# Nanobody substitutions against a C2H2-type domain-containing protein

The target was a C2H2-type domain-containing protein, and the sequence used may represent one domain of it.

Target sequence: MLTIDCKDVLSIKNELLVYVADKVAAIPTLKQHQFTLSTFDDDDIIDADLVISAIKEYLDSIDEGKNFAVISNDRKINITSISGRVIERESVEQSEMFTCTHCGFVTRYQVELNVHMRIHYL

The site combined two helical stretches with neighbouring strands and loops, and the binder was a nanobody (VHH).

Starting nanobody: EVQLVESGGGLVQPGGSLRLSCTASGMISFIFSMGWYRQAPGNQRELAATIFFSGKTKYADSVKGRFTISRDKNTVYLQMNSLKPEDTAVYYCHLISLSGDDGFEDYWGQGTQVTVSS

A model of the two together, with the target as the first chain:
Amino acid sequence: MLTIDCKDVLSIKNELLVYVADKVAAIPTLKQHQFTLSTFDDDDIIDADLVISAIKEYLDSIDEGKNFAVISNDRKINITSISGRVIERESVEQSEMFTCTHCGFVTRYQVELNVHMRIHYL
Amino acid sequence: EVQLVESGGGLVQPGGSLRLSCTASGMISFIFSMGWYRQAPGNQRELAATIFFSGKTKYADSVKGRFTISRDKNTVYLQMNSLKPEDTAVYYCHLISLSGDDGFEDYWGQGTQVTVSS
């Protein structure tokens, strides 16, 4: 089990959770300002370095990679703002469809589109 | 309220095939994954197969090559071929979804019995 503390990146917690859990094929569980990754099989161990790499990939994809440090200690990963940088949260969500400009994929959910778009760059 | 409706279980001879389906209904925001767990008598519930929103799949080693998971919108299917007596279990649909600002929630079906016997 591996825990990711998103206290300094709360506005993208859901996007990080979806991207990272999918990348490492893990089961996410949410808590207030953190999420926990668990394995589907008790014999498997989640590679913390793979999770850190996935978090950094996502942060780089939104031009925030240089603003946050990603550090692991004792099965906990902290995402810490280096200079007090805060990623702004969108305040209003309309009942609209979101469309991928690369392939025409359509969804009602911003988080699904955001993670879908990252798949195109990999 | 999210509900999972399972179907397709039953009695089949060894070497036979069954196709399970599970349809999710209700207020579902974002489906992260849908899949199947199974529990044989006296055993713990174990993963059989899951499919992620990205299309990535994960299978238990004991079913690889015999089971195929697929998804169409809110319905997940498990095609079970070359069934063996050890595949006898109750199969539970499992859904992981995003539910508003509270994050991911998981849901379970009531289970469908699969029995592989001569």
């Amino acid at each position: 089990m591996l825990t990711i503390d998103c206290k300094d990146v709360l506005s993208i917690k859901n996007e990080l959770l979806v991207y990272v859990a999918d990348k490492v094929a893990a089961i996410p569980t949410l808590k207030q300002h953190q999420f926990t990754l668990s394995t589907f099989d008790d014999d498997d161990i989640i590679d913390a370095d793979l999770v850190i790499s996935a978090i950094k990939e996502y942060l780089d994809s939104i031009d925030e990679g240089k603003n946050f440090a990603v550090i692991s200690n004792d099965r906990k990963i902290n995402i810490t703002s280096i200079s007090g940088r805060v990623i702004e949260r969108e305040s209003v969500e309309q009942s609209e469809m979101f469309t991928c400009t690369h392939c025409g994929f359509v969804t009602r959910y911003q988080v699904e589109l955001n993670v879908h778009m990252r798949i195109h760059y990999l | 309220e999210v509900q999972l409706v399972e179907s397709g279980g039953g009695l089949v001879q060894p070497g036979g095939s069954l196709r399970l389906s599970c349809t999710a209904s209700g207020m579902i925001s974002f489906i992260f994954s849908m899949g199947w767990y199974r529990q044989a008598p006296g055993n713990q519930r174990e993963l059989a197969a899951t499919i992620f929103f990205s299309g990535k799949t994960k299978y238990a080693d004991s079913v690889k090559g015999r089971f195929t998971i697929s998804r169409d919108k809110n319905t997940v299917y498990l095609q079970m071929n070359s069934l063996k007596p050890e595949d006898t279990a109750v199969y539970y649909c499992h859904l992981i979804s995003l539910s508003g600002d509270d994050g991911f929630e998981d849901y379970w079906g009531q289970g469908t019995q699969v029995t592989v016997s001569s």

Residues are numbered sequentially along each chain, not by an antibody scheme. In the starting model, phenylalanines from the nanobody's three binding loops (CDR1 to CDR3) gathered around target Val18. CDR2 also met target Asp22 on the same helix and reached a loop carrying target Phe40 and Asp44. All structures and binding outcomes here were predicted, so experiments might show something different.

## CDR contacts with the target helices

Trial 1 put tyrosine in place of Leu98 in CDR3, and predicted binding was weaker than for the starting design. Leucine had rested against target Asn14 and Val111. The variant could not be placed reliably on the target, so a poor fit for the larger ring in this design was only a possibility.

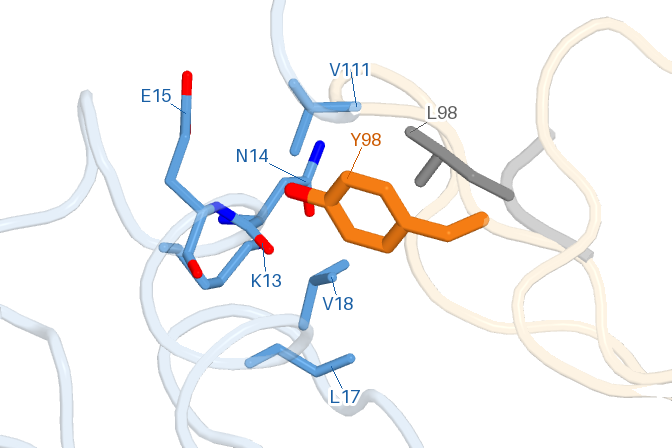
Tyrosine (orange) in place of Leu98 (gray), laid onto the earlier pose, with target Asn14, Val18 and Val111 in blue. Each close-up shows one of several predicted models, with close polar atoms joined by dashes; the description keeps to bonds found in a majority of the models.

With glycine in place of Ser54 in CDR2, trial 2 ranked far worse. The serine had formed a hydrogen bond with target Asp22. No dependable binding geometry emerged, but glycine removes the hydroxyl and loosens the backbone, and either could have contributed.

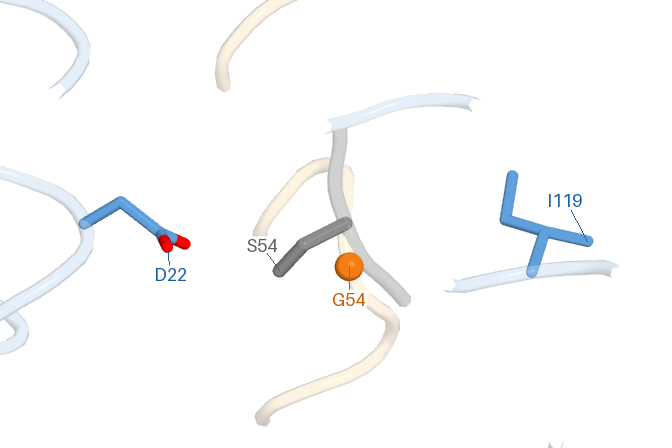
Glycine in place of Ser54, with target Asp22 and Ile119.

Asparagine in place of Phe30 in CDR1, trial 3, was predicted to be severely damaging. The ring had lain against target Val18 and Glu112, spanning both helical stretches. The variant's position was uncertain, though a small polar amide would probably cover that surface poorly.

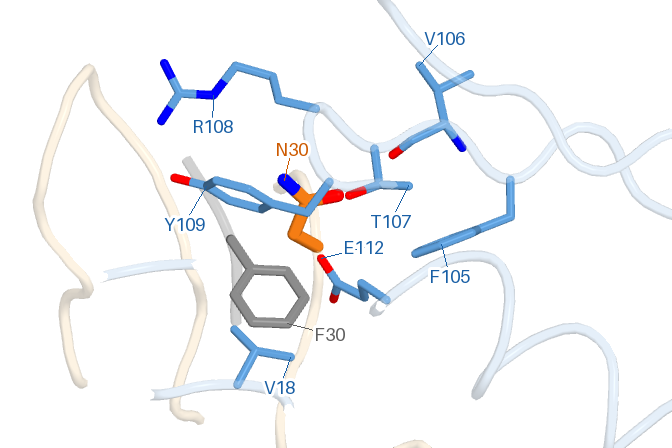
Asparagine in place of Phe30, with target Val18, Tyr109 and Glu112.

Trial 4, histidine in place of Phe53 in CDR2, was expected to give a much weaker binder. Phenylalanine had contacted target Val18, Asp22, Val115 and Ile119, a mostly hydrophobic patch. Histidine's contacts could not be established, but its smaller, more polar ring plausibly suited the patch less well.

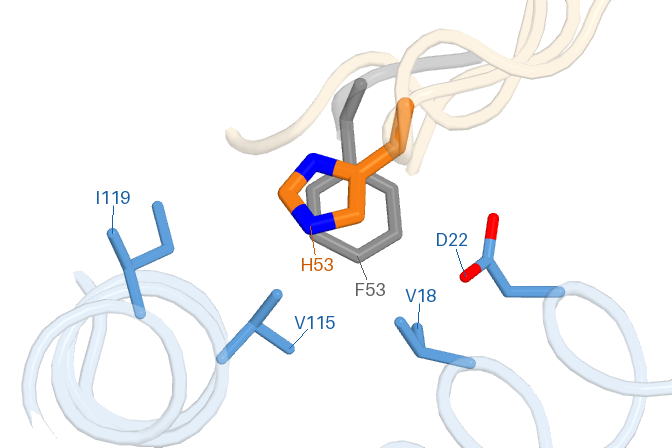
Histidine in place of Phe53, with target Val18, Asp22, Val115 and Ile119.

In trial 5, arginine in place of Ser54 ranked worse, leaving the starting nanobody as the best design so far. Arginine could in principle pair with target Asp22, but the model settled on no trustworthy arrangement. Together with the glycine result, this suggested a preference for a small hydrogen-bonding side chain.

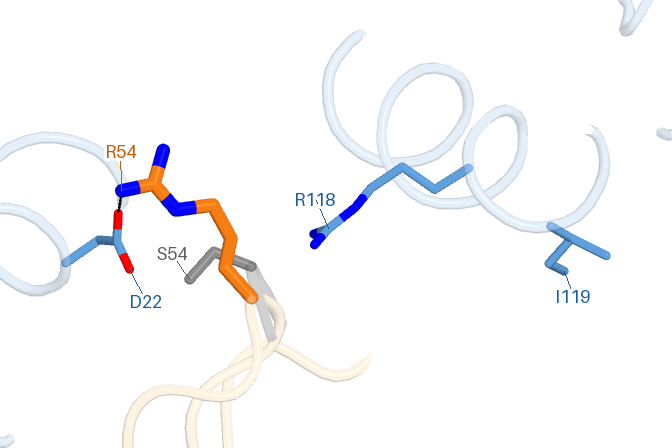
Arginine in place of Ser54, with target Asp22, Arg118 and Ile119.

## CDR2 beside target Asp22 and Lys23

Trial 6 placed leucine in place of Phe52 in CDR2, and predicted binding was stronger. Phenylalanine had touched target Ala25 and Phe40, whereas leucine met Asp22 and Phe40. Nanobody Ile96 also gained contact with target Ile27 and Phe40, so the smaller hydrophobic side chain may have let the surfaces settle closer. Leu52 was carried forward.

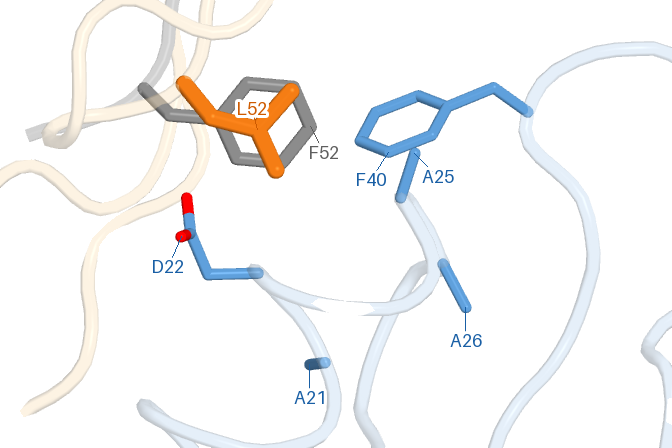
Leucine in place of Phe52, with target Asp22, Ala25 and Phe40.

Arginine in place of Lys56 in CDR2, trial 7, ranked about level with the best design so far and was not kept. Lysine had hydrogen-bonded to the backbone of target Asp22 and Lys23. Arginine preserved the Asp22 bond and leaned against Lys23, where the proximity of two positive charges may have offset any benefit.

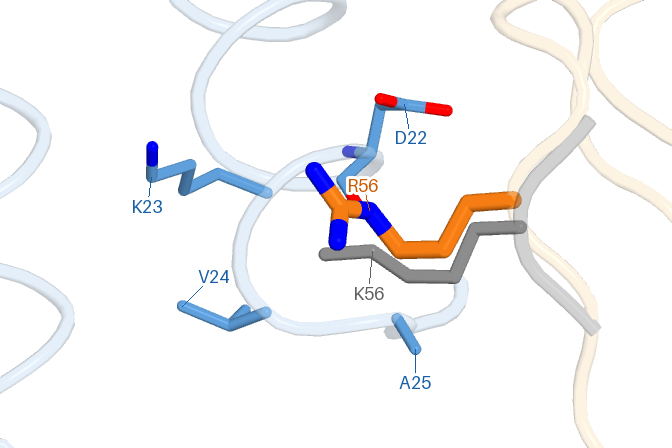
Arginine in place of Lys56, with target Asp22 and Lys23.

## CDR1 and CDR3 around target Asn14 and Val18

Trial 8 introduced isoleucine in place of Phe30, and predicted binding became far weaker. In this design the ring had contacted target Val18, Tyr109 and Glu112, while the variant had no reliable placement. Since asparagine and isoleucine both fared badly, the position seemed to need the ring's size or shape, beyond hydrophobicity alone.

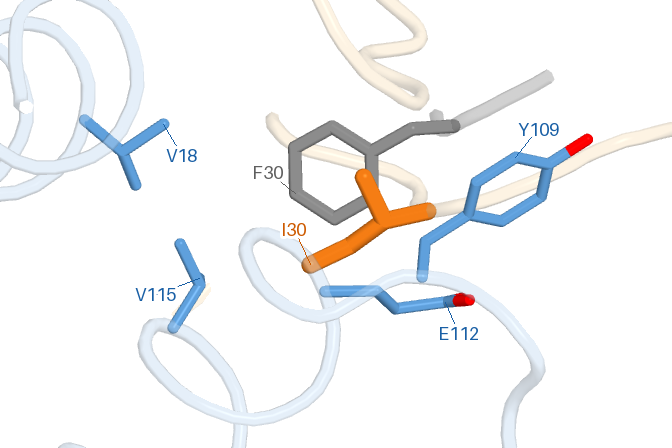
Isoleucine in place of Phe30, with target Val18, Tyr109 and Glu112.

Proline in place of Leu98 ranked far worse in trial 9. Leucine had only grazed target Leu17 and Val18, so lost packing hardly explained the drop. The variant's binding geometry was unresolved, but proline restricts the backbone and may have distorted CDR3.

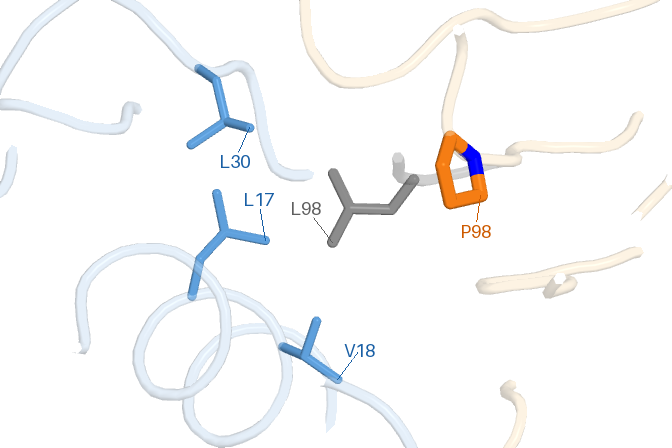
Proline in place of Leu98, laid onto the earlier pose, with target Leu17, Val18 and Leu30.

In trial 10, leucine in place of Gly100 in CDR3 was predicted to be highly damaging. Glycine had made no consistent target contact and the variant could not be positioned with confidence, so contacts gave no explanation. The loop may have needed glycine's flexibility or lack of bulk.

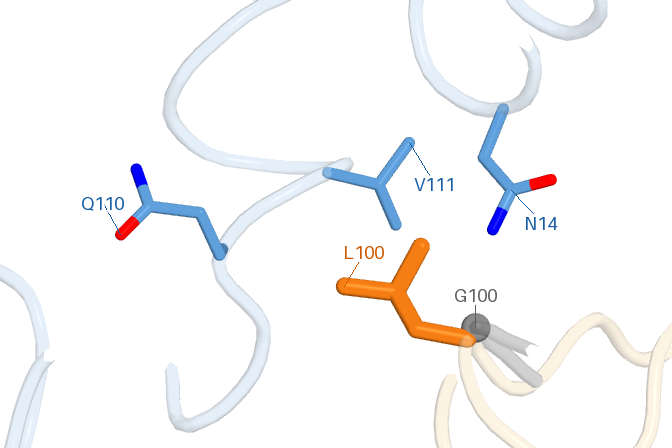
Leucine in place of Gly100, laid onto the earlier pose, with target Asn14, Gln110 and Val111.

## The target's Phe40 loop and Ile27 strand

Trial 11, tyrosine in place of Lys58 in CDR2, was expected to yield a far weaker binder. Lysine had formed a salt bridge with target Asp44 and lain along Phe40, which the neutral tyrosine merely brushed. Nanobody Lys56 also lost its bond to the target Lys23 backbone, and nanobody Ile96 lost contact with target Phe40.

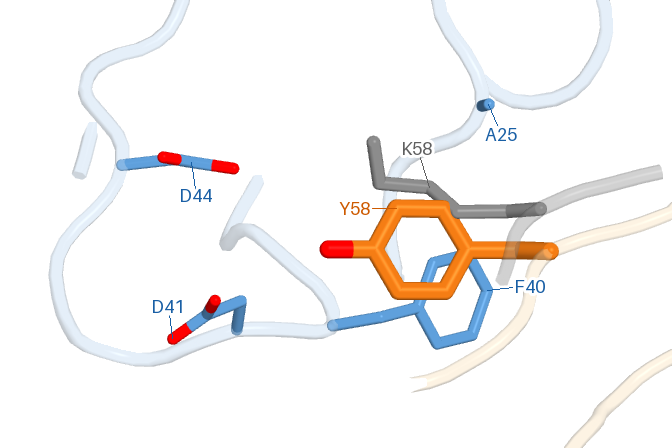
Tyrosine in place of Lys58, with target Phe40, Asp41 and Asp44.

Histidine in place of Asp106 in CDR3, trial 12, was predicted to be advantageous. Aspartate had no lasting target contact, and histidine only skimmed target Ile27, but nanobody Phe104 gained contact with target Leu30. The benefit may have come indirectly, from shifting the loop or removing a charge near hydrophobic surface. His106 joined Leu52 in the best design so far.

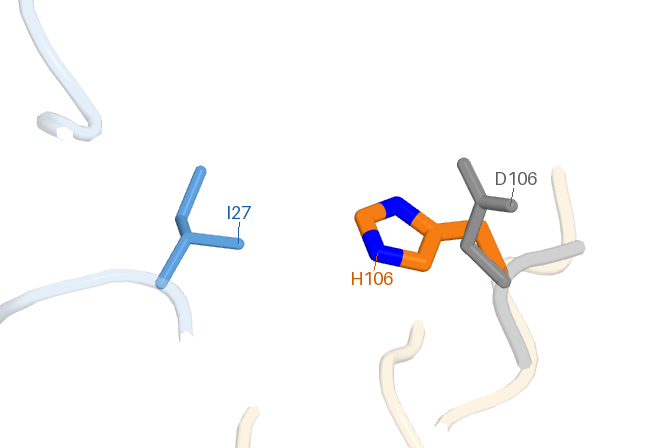
Histidine in place of Asp106, with target Ile27.

## Along the helix from target Asn14 to Lys23

Trial 13 put tyrosine in place of Leu98 in this updated design, and it ranked better. Leucine had made only glancing contact with target Val18, Leu30 and Val111. Tyrosine hydrogen-bonded to target Asn14 and sat against Tyr109 and Val111, a mixed surface suited to a ring with a polar tip. Tyr98 was kept. The same substitution had ranked worse in trial 1, so its value apparently depended on Leu52, His106 or both.

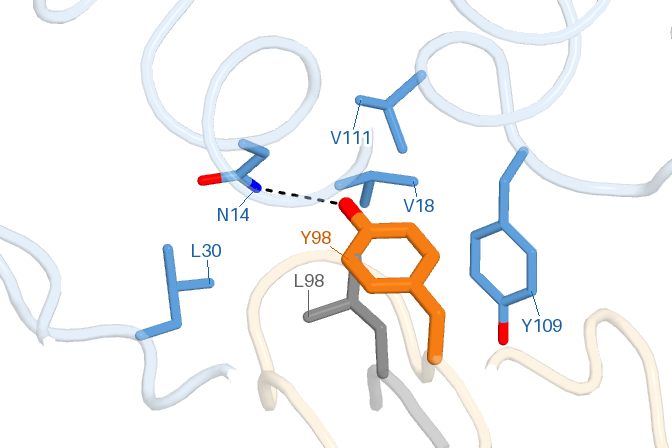
Tyrosine in place of Leu98, with target Asn14, Tyr109 and Val111.

Arginine in place of Lys56 returned in trial 14, and predicted binding was essentially unchanged. Lysine had touched target Lys23 and bonded to its backbone. Arginine did both and added a bond to the target Asp22 backbone, but again brought like charges together, perhaps cancelling the gain. Lys56 stayed.

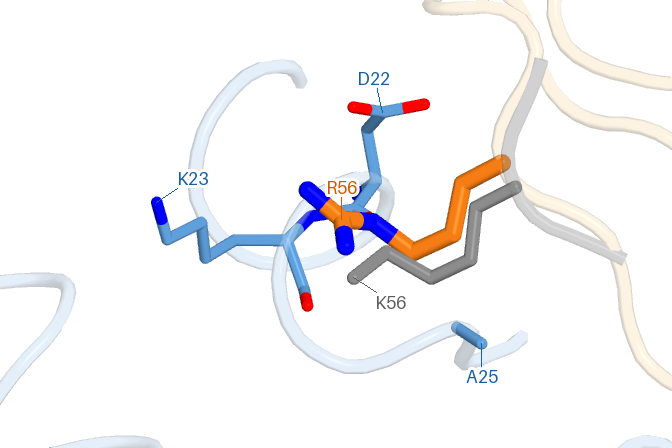
Arginine in place of Lys56, with target Asp22, Lys23 and Ala25.

## Target Asp44 and the Leu17 patch

With tryptophan in place of Lys58, trial 15 ranked far worse. Contact with target Asp41 replaced the salt bridge to Asp44. Nanobody Tyr37 lost its bond to the target Phe40 backbone, while nanobody Leu47 and Tyr98 parted from target Asp41 and Tyr109, respectively. Both aromatic replacements suggested that this acidic loop favored a slender, positive side chain.

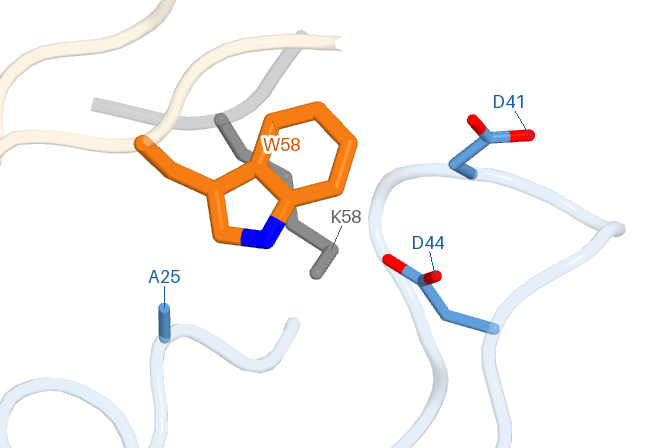
Tryptophan in place of Lys58, with target Asp41 and Asp44.

Trial 16, alanine in place of Phe104 in CDR3, was expected to produce a weaker binder. The ring had covered target Leu17, Val18 and Pro28, whereas alanine scarcely reached Pro28. Nanobody Tyr98 exchanged target Tyr109 for Leu17 and Val18, nanobody Ser33 gained contact with target Phe40, and nanobody Asp101 lost its bond to target Asn14. This rearrangement apparently did not make up for the missing ring.

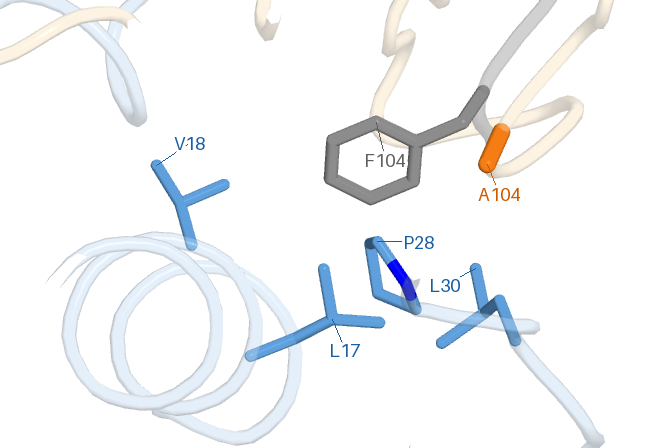
Alanine in place of Phe104, with target Leu17, Val18 and Pro28.

## Polar positions in CDR3 and CDR1

In trial 17, glutamate in place of Asp102 in CDR3 was predicted to be tolerated, with no clear gain, and was not adopted. Neither residue held a steady target contact, and the negative charge was conserved.

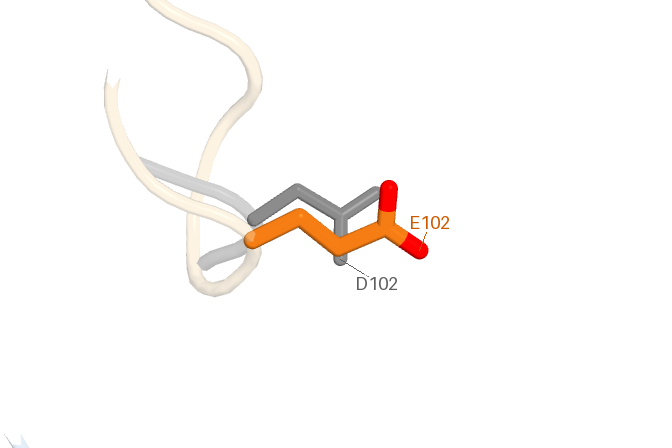
Glutamate in place of Asp102, with no target residue near enough to draw.

Alanine in place of Ser33 in CDR1 ranked about the same in trial 18, and serine remained. Both side chains lightly touched target Phe40, suggesting that the hydroxyl contributed little.

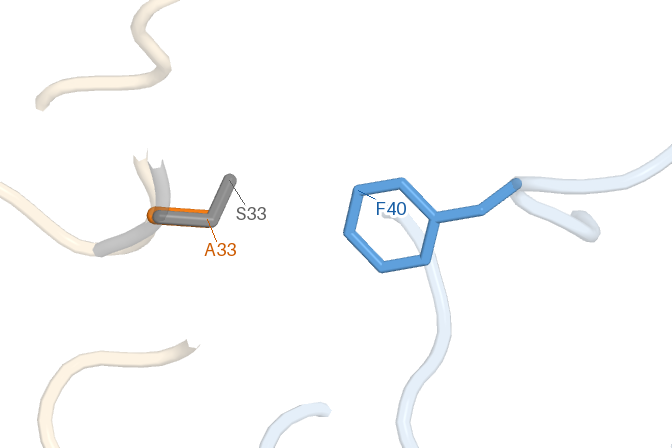
Alanine in place of Ser33, with target Phe40.

Trial 19 put proline in place of Asp101 in CDR3, and predicted binding held about level, so aspartate was retained. A hydrogen bond to target Asn14 gave way to faint contact with Asn14 and Leu30, and nanobody Ser29 lost its packing against target Tyr109. The contacts did not explain why these losses cost so little.

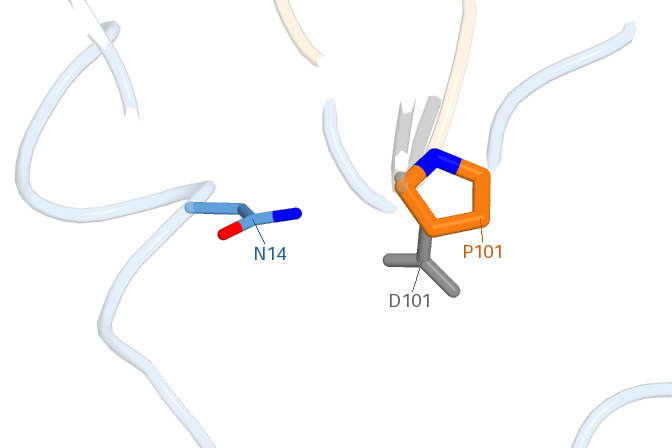
Proline in place of Asp101, with target Asn14.

## The whole interface

The overall best design came from trial 13 and ranked far better than the start, with a confidently predicted interface. It carried leucine in place of Phe52, tyrosine in place of Leu98 and histidine in place of Asp106.

Final nanobody: EVQLVESGGGLVQPGGSLRLSCTASGMISFIFSMGWYRQAPGNQRELAATILFSGKTKYADSVKGRFTISRDKNTVYLQMNSLKPEDTAVYYCHLISYSGDDGFEHYWGQGTQVTVSS

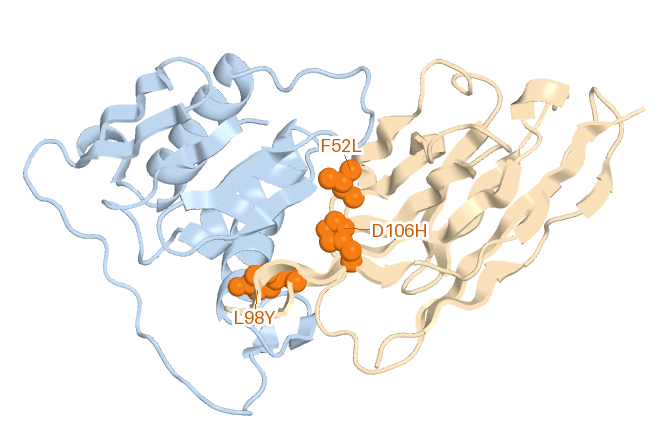
The final complex, with the target pale blue, the nanobody pale orange and its Leu52, Tyr98 and His106 side chains as orange spheres.

The predictions favored a hydrophobic, aromatic cluster around target Val18, supplied by nanobody Phe30, Phe53 and Phe104. Beside it, they favored a small hydrogen-bonding residue at position 54 for target Asp22 and lysine at 58 for target Asp44. Either lysine or arginine served at 56, facing the target backbone. Nanobody Phe32, Tyr37, Leu47, Thr50 and Ile96 also contacted the target but were never varied.

Leucine was preferred to phenylalanine at nanobody position 52, and histidine to aspartate at 106. With both present, tyrosine at 98 was favored, linking target Asn14 with Tyr109 and Val111. Positions 33, 101 and 102 tolerated the substitutions tried. The predictions argued against shrinking the central phenylalanines or making them polar, and against glycine or arginine at 54, bulky aromatics at 58, proline at 98 and leucine at 100.